# Mutating a minibinder against a BrnT family toxin

The starting design was an 86-residue minibinder with one strand and three helices. Its strand paired with an edge strand of the target, a BrnT family toxin. Its first two helices lay across the target's sheet, and the third touched a target loop.

Target sequence: MIIRRIIWLDNVVEKIHKKHGITTTEVEELFQNGPKIRRGPKGNFIRESLYYALGRTNSNRLLFTVFIHKRNSDALIITARQMDSKEKSIYLKL

Starting binder: MPVVIRVPSDGPLINRLQSAYYLIQAVLSGAFPSEEFEEDVFDWLRFVDDAERSRRFTSPEERRELREVRRKEREFLRYVRRRRRR

Predicted structure:
Amino acid sequence: MIIRRIIWLDNVVEKIHKKHGITTTEVEELFQNGPKIRRGPKGNFIRESLYYALGRTNSNRLLFTVFIHKRNSDALIITARQMDSKEKSIYLKL
Amino acid sequence: MPVVIRVPSDGPLINRLQSAYYLIQAVLSGAFPSEEFEEDVFDWLRFVDDAERSRRFTSPEERRELREVRRKEREFLRYVRRRRRR
């Protein structure tokens, strides 16, 4: 999968910081560090699908990120958080 | 490093409607990690409520997508009620 740009909505930036303790820099690091990507459920826009990105920050925090892969290969970030134990188990088996 | 784009909260809303729709659908599908994102869905729905009160959904495309988001919201609320019953 090609990620051309990361699209940050201001309300998402504020939410993930306040509620999940995650910065945009950490999510950007996740995408640079070779994330494991899984397709989510089908959406209502043609050629745009929801994906999950599981990976590591530079400080080895394990993040779970939800994004839409747009037709132009932009990644629109919907939310991000630290992995829980169930998600870590899935990530390690990937 | 990918190029990073920041979209302000007072800008176009179609991406926010799309984000709300897709996150609700992920939670309803039961795929991991949908149950952990229920609070994020409520935050998105509050954003949509505030934007609607402020009459920010002005294009036909936005109004059409808002109707889809409201339909998914009804499904989501039923799902949350059933999950939280004793």

All structures and binding changes here were computed, not measured. Each variant was built on the best design so far, called the working design, and compared with it. All mutations were in the binder.

## Leucine 23 to tryptophan, aspartate 43 to serine, phenylalanine 47 to leucine

Leu23 rested on target Ile78, Asp43 formed a salt bridge with target Lys19, and Phe47 touched target Asn11. Modeled together, the mutations appeared to impair binding severely. Trp23 additionally reached target Thr79 and Leu47 kept its contact, but Ser43 let go of the target. The lost charge pair and the bulky indole were both possible causes.

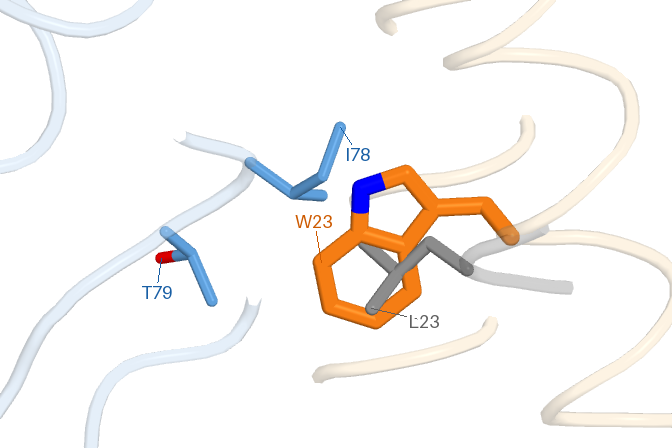
Leucine 23 to tryptophan beside target Ile78 and Thr79, with the old side chain gray, the new one orange and target residues blue. Here and below, any dashes link polar atoms that lie close in one sampled model; the text goes by what most predictions agree on, which may be fewer bonds.

## Glutamine 18 to alanine

Gln18 touched target Phe45 and Ile68 and hydrogen-bonded to target Glu48 and Lys70. Compared with the working design, the alanine variant showed essentially no change in predicted affinity and was not kept. Ala18 retained only target Phe45, suggesting that those hydrogen bonds barely repaid the cost of displacing water.

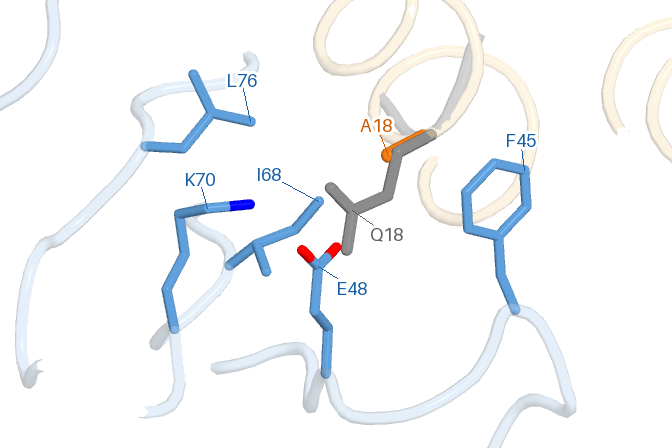
Glutamine 18 to alanine, with target Phe45, Glu48, Ile68 and Lys70.

## Arginine 6 to tyrosine, proline 8 to histidine, phenylalanine 37 to tyrosine

Arg6 lay against target Trp8 and Val13 and paired with target Asp10, which Pro8 grazed. Phe37 sat among target Phe64, Val66, Thr79 and Arg81. The combination was a predicted loss for binding. Tyr6 and His8 made only glancing contact, while Tyr37 hydrogen-bonded to target Arg81 but left target Phe64. A hydroxyl may suit that largely nonpolar patch poorly, though the weakened contacts at position 6 could also have mattered.

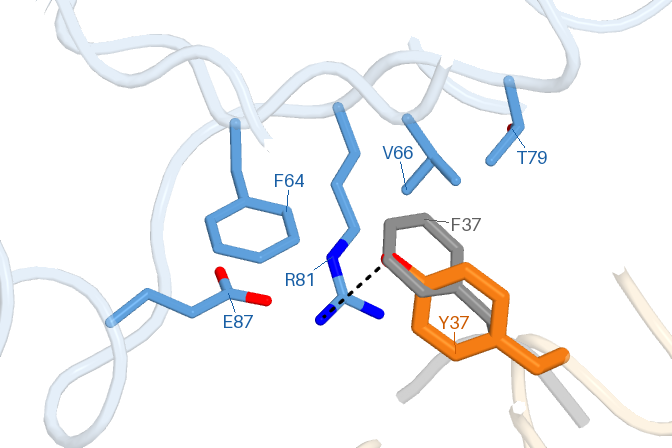
Phenylalanine 37 to tyrosine, with target Phe64, Val66, Thr79 and Arg81.

## Glutamine 18 to aspartate, alanine 26 to glutamine

Gln18 hydrogen-bonded to target Glu48 and Lys70, and Ala26 nestled against target Pro41 and Leu50. This binder was predicted to stick less well than the working design. Asp18 formed salt bridges with target Arg47 and Lys70 but sat near the negative target Glu48. Gln26 traded target Leu50 for a hydrogen bond to target Tyr52. Repulsion or lost nonpolar contact may have outweighed the new bonds.

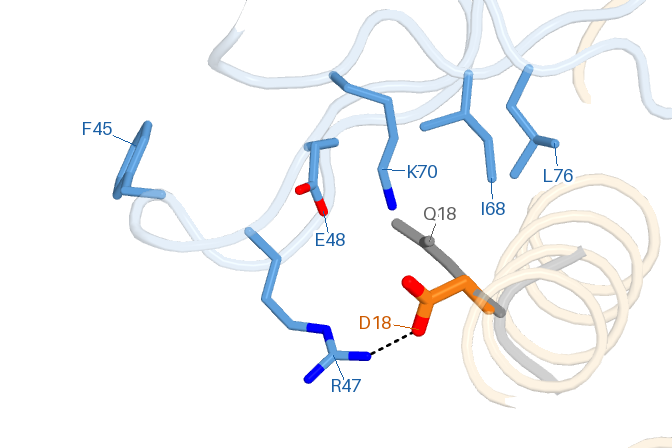
Glutamine 18 to aspartate, with target Arg47, Glu48 and Lys70.

## Asparagine 15 to valine, tyrosine 21 to asparagine, aspartate 43 to glutamine

Asn15 touched target Leu9 and Leu76 and hydrogen-bonded to target Lys70. Tyr21 leaned on target Asn44, and Asp43 paired with target Lys19. In this variant, predicted recognition of the target was far poorer. The binder could not be placed reliably, so there were no contacts to explain the loss.

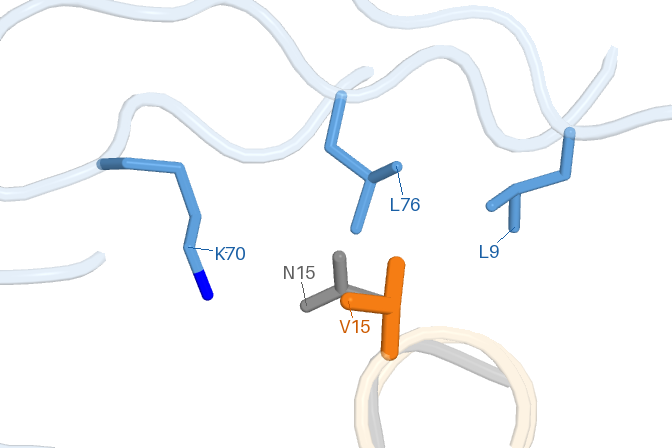
Asparagine 15 to valine, overlaid on the earlier design's pose, with target Leu9, Lys70 and Leu76.

## Glutamate 35 to glutamine

Glu35, on the second helix, had no lasting contact with the target. With glutamine in place, the target was predicted to be engaged about as well as before, and the working design stood. Gln35 also stayed clear, so the charge probably mattered little.

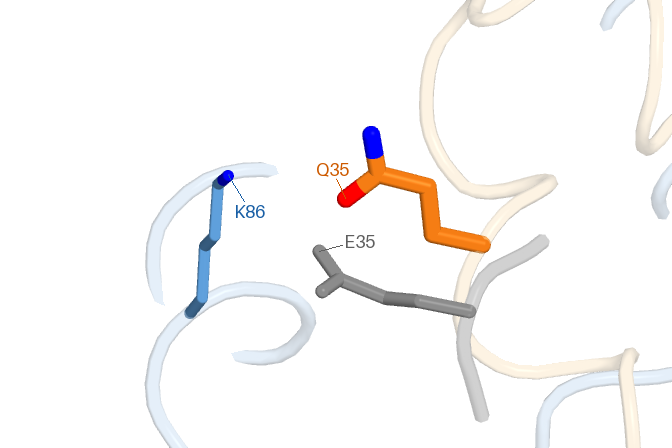
Glutamate 35 to glutamine, with target Lys86.

## Methionine 1 to threonine, arginine 6 to phenylalanine, aspartate 40 to glutamine

Met1 touched target Gln32, Arg6 paired with target Asp10, and Asp40 hydrogen-bonded to target His20 and Thr79. In the model, these mutations left binding about the same, and they were dropped. Thr1 loosened, Phe6 still covered target Trp8 and Val13, and Gln40 bonded to the backbone of target Ile78. Binder Arg16 took over the salt bridge to target Asp10, perhaps compensating.

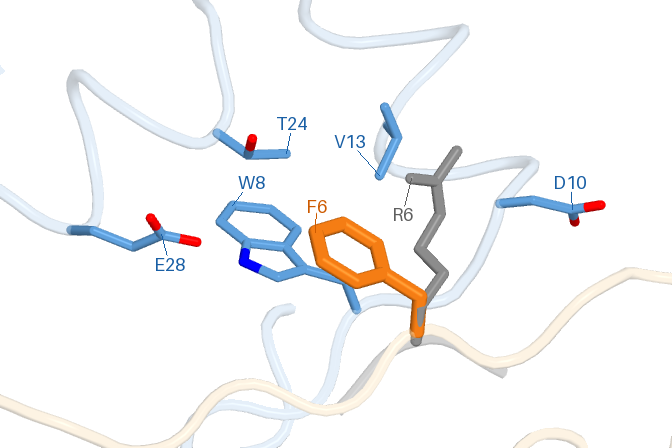
Arginine 6 to phenylalanine, with target Trp8, Asp10 and Val13.

## Glutamate 39 to aspartate, phenylalanine 47 to aspartate, glutamate 65 to leucine

Glu39 had no regular partner, Phe47 touched target Asn11, and Glu65 hydrogen-bonded to target Asn44 while lying against target Phe45. The binder carrying all three mutations showed a gain in predicted affinity and became the working design.

Asp39 brushed target Lys19, Asp47 hydrogen-bonded to target Asn11, and Leu65 settled against target Phe45 and Ile46. A polar group now met an amide and a hydrocarbon met a greasy loop. Either better match could have helped, but no mutation was tested alone.

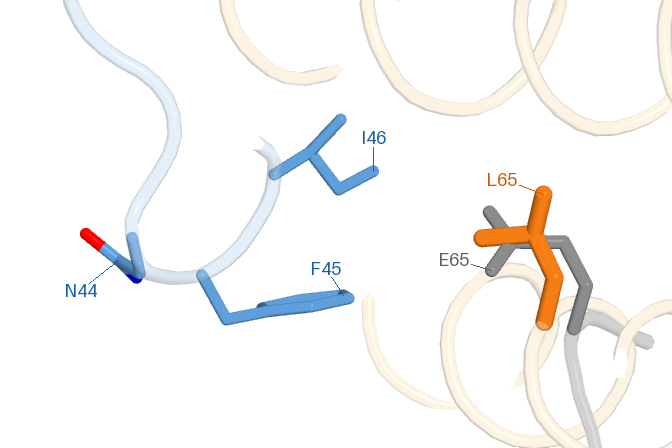
Glutamate 65 to leucine, with target Asn44, Phe45 and Ile46.

## Asparagine 15 to histidine, tyrosine 21 to tryptophan, leucine 23 to isoleucine

Asn15 hydrogen-bonded to target Lys70, Tyr21 now lay on target Phe45 and Ile46, and Leu23 touched target Ile78. The set was predicted to be roughly binding-neutral and was not adopted. His15 lost the hydrogen bond but reached target Ile7, Trp21 swapped target Ile46 for Gly43, and Ile23 kept its partner. These trades may have canceled out.

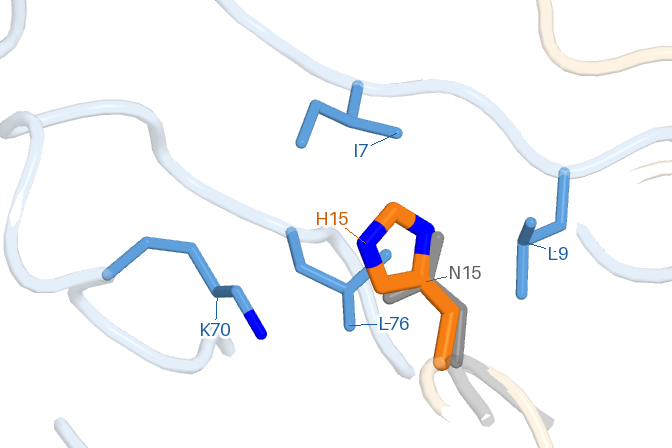
Asparagine 15 to histidine, with target Ile7, Leu9, Lys70 and Leu76.

## Proline 2 to valine, aspartate 47 to threonine

Pro2, just before the binder's strand, touched target Ile3, Arg5 and Ile6. Asp47 hydrogen-bonded to target Asn11. The modeled binder held the target less well than the working design did. Val2 kept target Ile6 and found target Phe31 but lost the others, while Thr47 only skimmed target Asn11. Losing either proline's rigidity or the hydrogen bond could have been responsible.

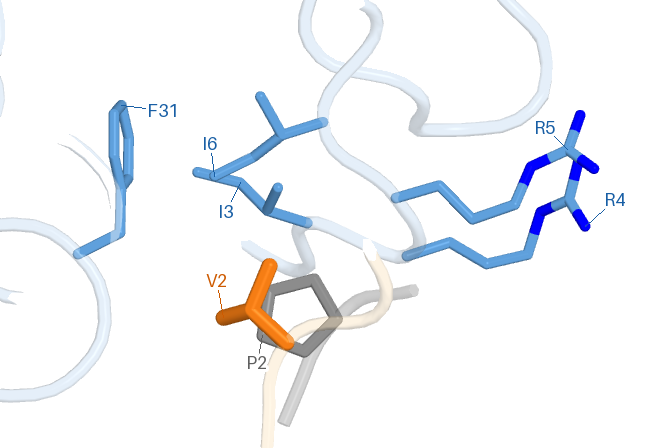
Proline 2 to valine, with target Ile3, Arg5, Ile6 and Phe31.

## Proline 2 to arginine, aspartate 43 to asparagine

Pro2 sat against the start of the target chain, and Asp43 touched target Lys15 while pairing with target Lys19. Computed recognition was poorer in this variant. Arg2 hydrogen-bonded to the backbone of target Ile3 and Phe31, but binder Val3 lost its backbone bond to target Arg4. Asn43, similar to aspartate in shape but uncharged, disengaged. That suggested the charge held this contact, although either mutation could have caused the loss.

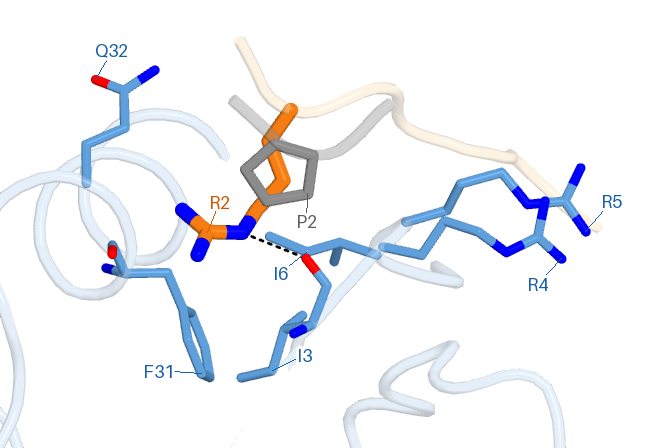
Proline 2 to arginine, with target Ile3, Arg4, Ile6 and Phe31.

## Tyrosine 22 to arginine, alanine 31 to glutamate

Tyr22 lay on target Ile46, Leu50 and Ile68 and hydrogen-bonded to the backbone of target Glu48. Ala31 grazed target Pro41 and Tyr52. With both mutations in place, the target was predicted to be engaged better, and this became the working design.

Arg22 kept the tyrosine's contacts and added hydrogen bonds to the backbone of target Pro41 and Ile46. Arginine plausibly fitted because its stem can cover nonpolar residues while its tip donates to loop carbonyls. Glu31 only brushed target Arg39 and Tyr52, but its charge may also have helped.

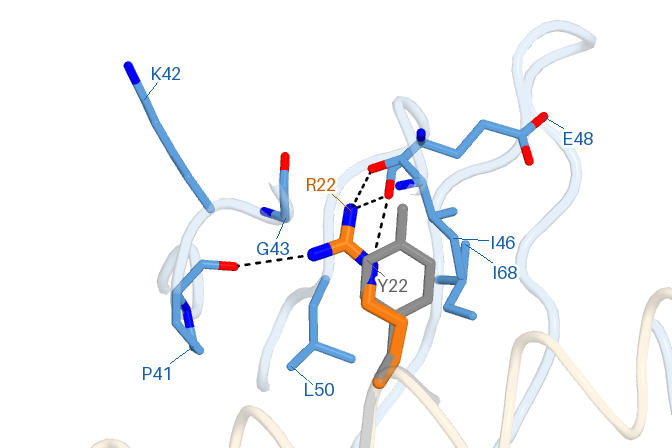
Tyrosine 22 to arginine, with target Pro41, Ile46, Glu48, Leu50 and Ile68.

## Leucine 23 to glutamine

Leu23 still touched only target Ile78. Modeling glutamine there appeared to enhance binding, and the mutation was carried forward. Gln23 reached target Ile78 and Thr79, while binder Phe32, Glu36 and Asp40 gained contacts. The earlier tryptophan had also reached both residues, so reach alone was an unlikely explanation. A slim, flexible, polar side chain may have let the helices seat better.

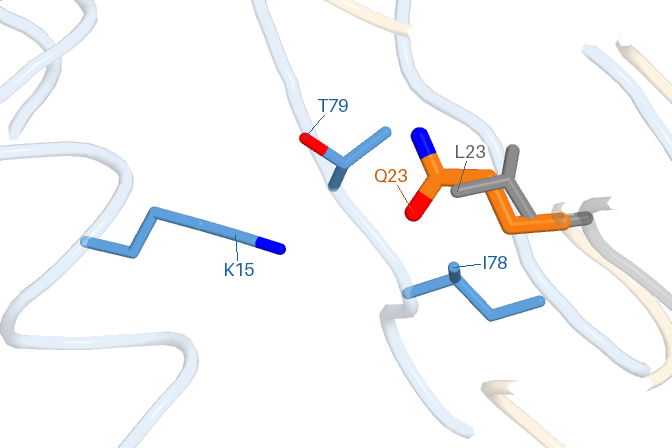
Leucine 23 to glutamine, with target Lys15, Ile78 and Thr79.

## Serine 19 to isoleucine, glutamate 36 to alanine

Ser19 sat against target Ile78, and Glu36 against target His20 and Arg81. Relative to the working design, this binder showed a large loss of predicted affinity. Ile19 added target Leu9, but binder Asn15 lost that contact and its hydrogen bond to target Lys70. Ala36 kept only faint contact. Crowding at 19 or truncation at 36 could have been the cause.

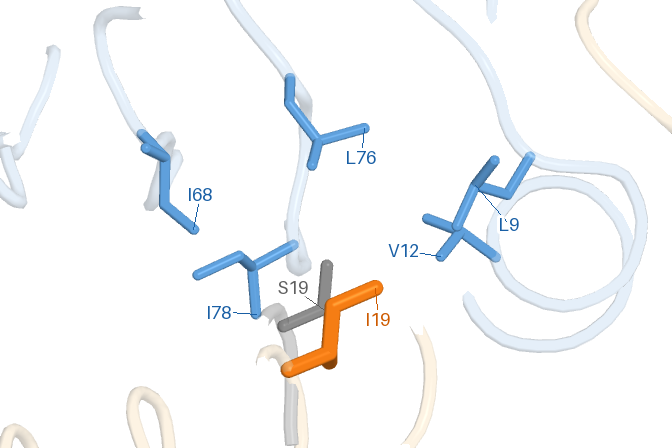
Serine 19 to isoleucine, with target Leu9, Val12, Leu76 and Ile78.

## Aspartate 10 to tyrosine

Binder Asp10, in the loop after the strand, had no persistent target contact. Tyrosine there was a predicted loss for binding. Tyr10 found no partner either, so the contacts did not explain the result. An effect on the loop's shape or the binder's charge was possible.

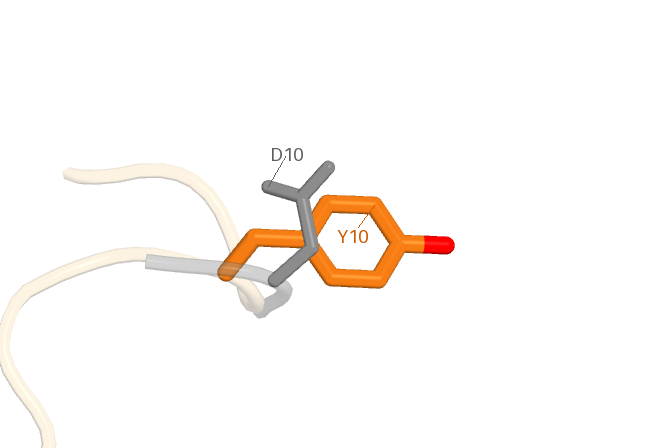
Aspartate 10 to tyrosine, with no target residue near enough to be drawn.

## Serine 19 to isoleucine

Ser19 touched target Ile78, and this time Glu36 was left alone. The binder bearing isoleucine was predicted to stick far worse than the working design. Ile19 again reached target Leu9, and binder Asn15 again lost its bond to target Lys70. This mutation was therefore enough by itself for a large loss. Despite the hydrophobic surroundings, a branched side chain probably wedged the helix out of position.

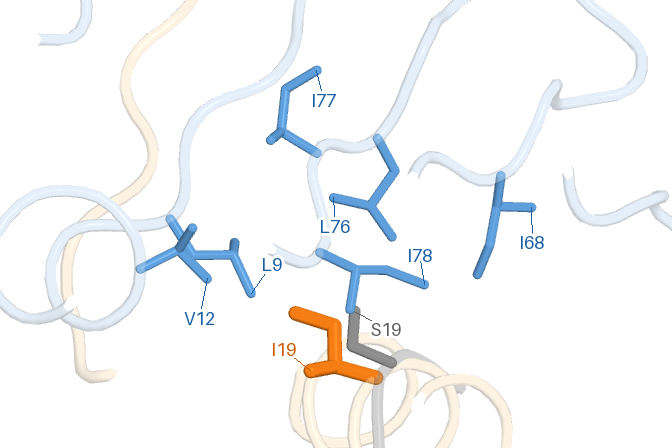
Serine 19 to isoleucine as a single mutation, with target Leu9, Val12, Leu76 and Ile78.

## Serine 29 to alanine

Ser29, at the end of the first helix, touched target Pro41. In the alanine variant, predicted recognition was poorer. Ala29 kept that contact, but binder Ala26 lost target Tyr52 and binder Phe32 lost target Arg38. The hydroxyl may have helped shape the turn into the next loop.

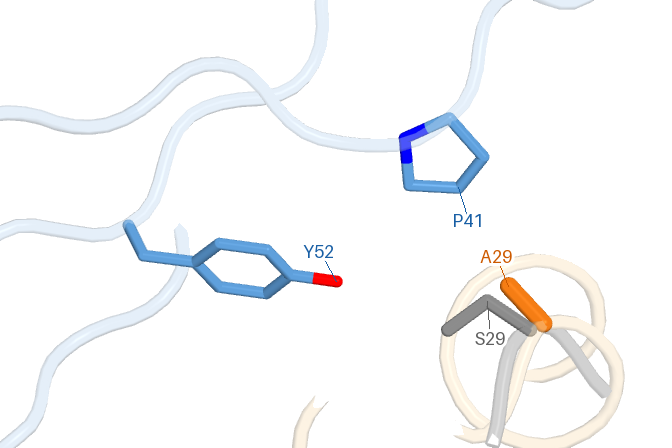
Serine 29 to alanine, with target Pro41 and Tyr52.

## The final design and what the target wants

The best design carried tyrosine 22 to arginine, leucine 23 to glutamine, alanine 31 to glutamate, glutamate 39 to aspartate, phenylalanine 47 to aspartate and glutamate 65 to leucine. Its predicted binding was far better than the starting design's, and its interface was modeled with confidence.

Final binder: MPVVIRVPSDGPLINRLQSAYRQIQAVLSGEFPSEEFEDDVFDWLRDVDDAERSRRFTSPEERRLLREVRRKEREFLRYVRRRRRR

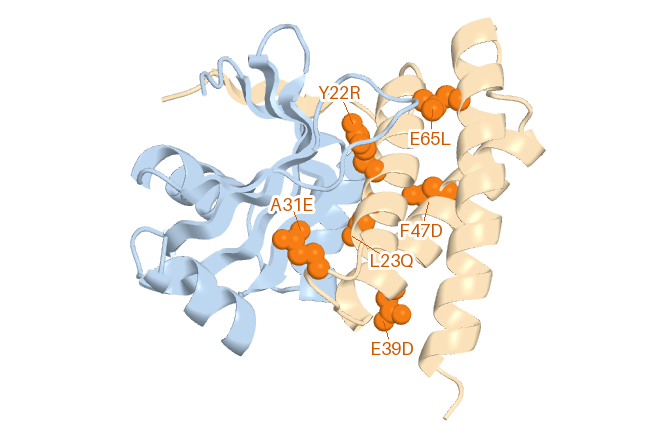
The final complex, with the target pale blue, the binder pale orange and the side chains that differ from the start as orange spheres.

The predictions favored a binder whose Val3, Ile5 and Val7 paired backbone to backbone with the target's edge strand. Binder Phe32 and Phe37 covered the patch around target Phe64, and Trp44 lay over target Leu9, Val12 and Ile78, though none was varied alone.

The clearest preferences were on the first helix: a small serine at 19, glutamine over leucine at 23, and serine over alanine at 29. Among grouped mutations, the predictions favored arginine at 22 for the target's loop backbone, leucine at 65 for target Phe45 and Ile46, and aspartate at 47 for target Asn11. Acidic residues also suited the target's basic side chains, with Glu31, Asp40 and Asp43 ending up paired with target Arg38, Lys15 and Lys19, respectively. Positions 18 and 35 tolerated alanine and glutamine, respectively.

Above all, the predictions argued against isoleucine's bulk at 19, and they also disfavored tyrosine at 10. Every variant that replaced Pro2 or Asp43 was predicted to bind worse, although always alongside other mutations, so both looked safer left alone.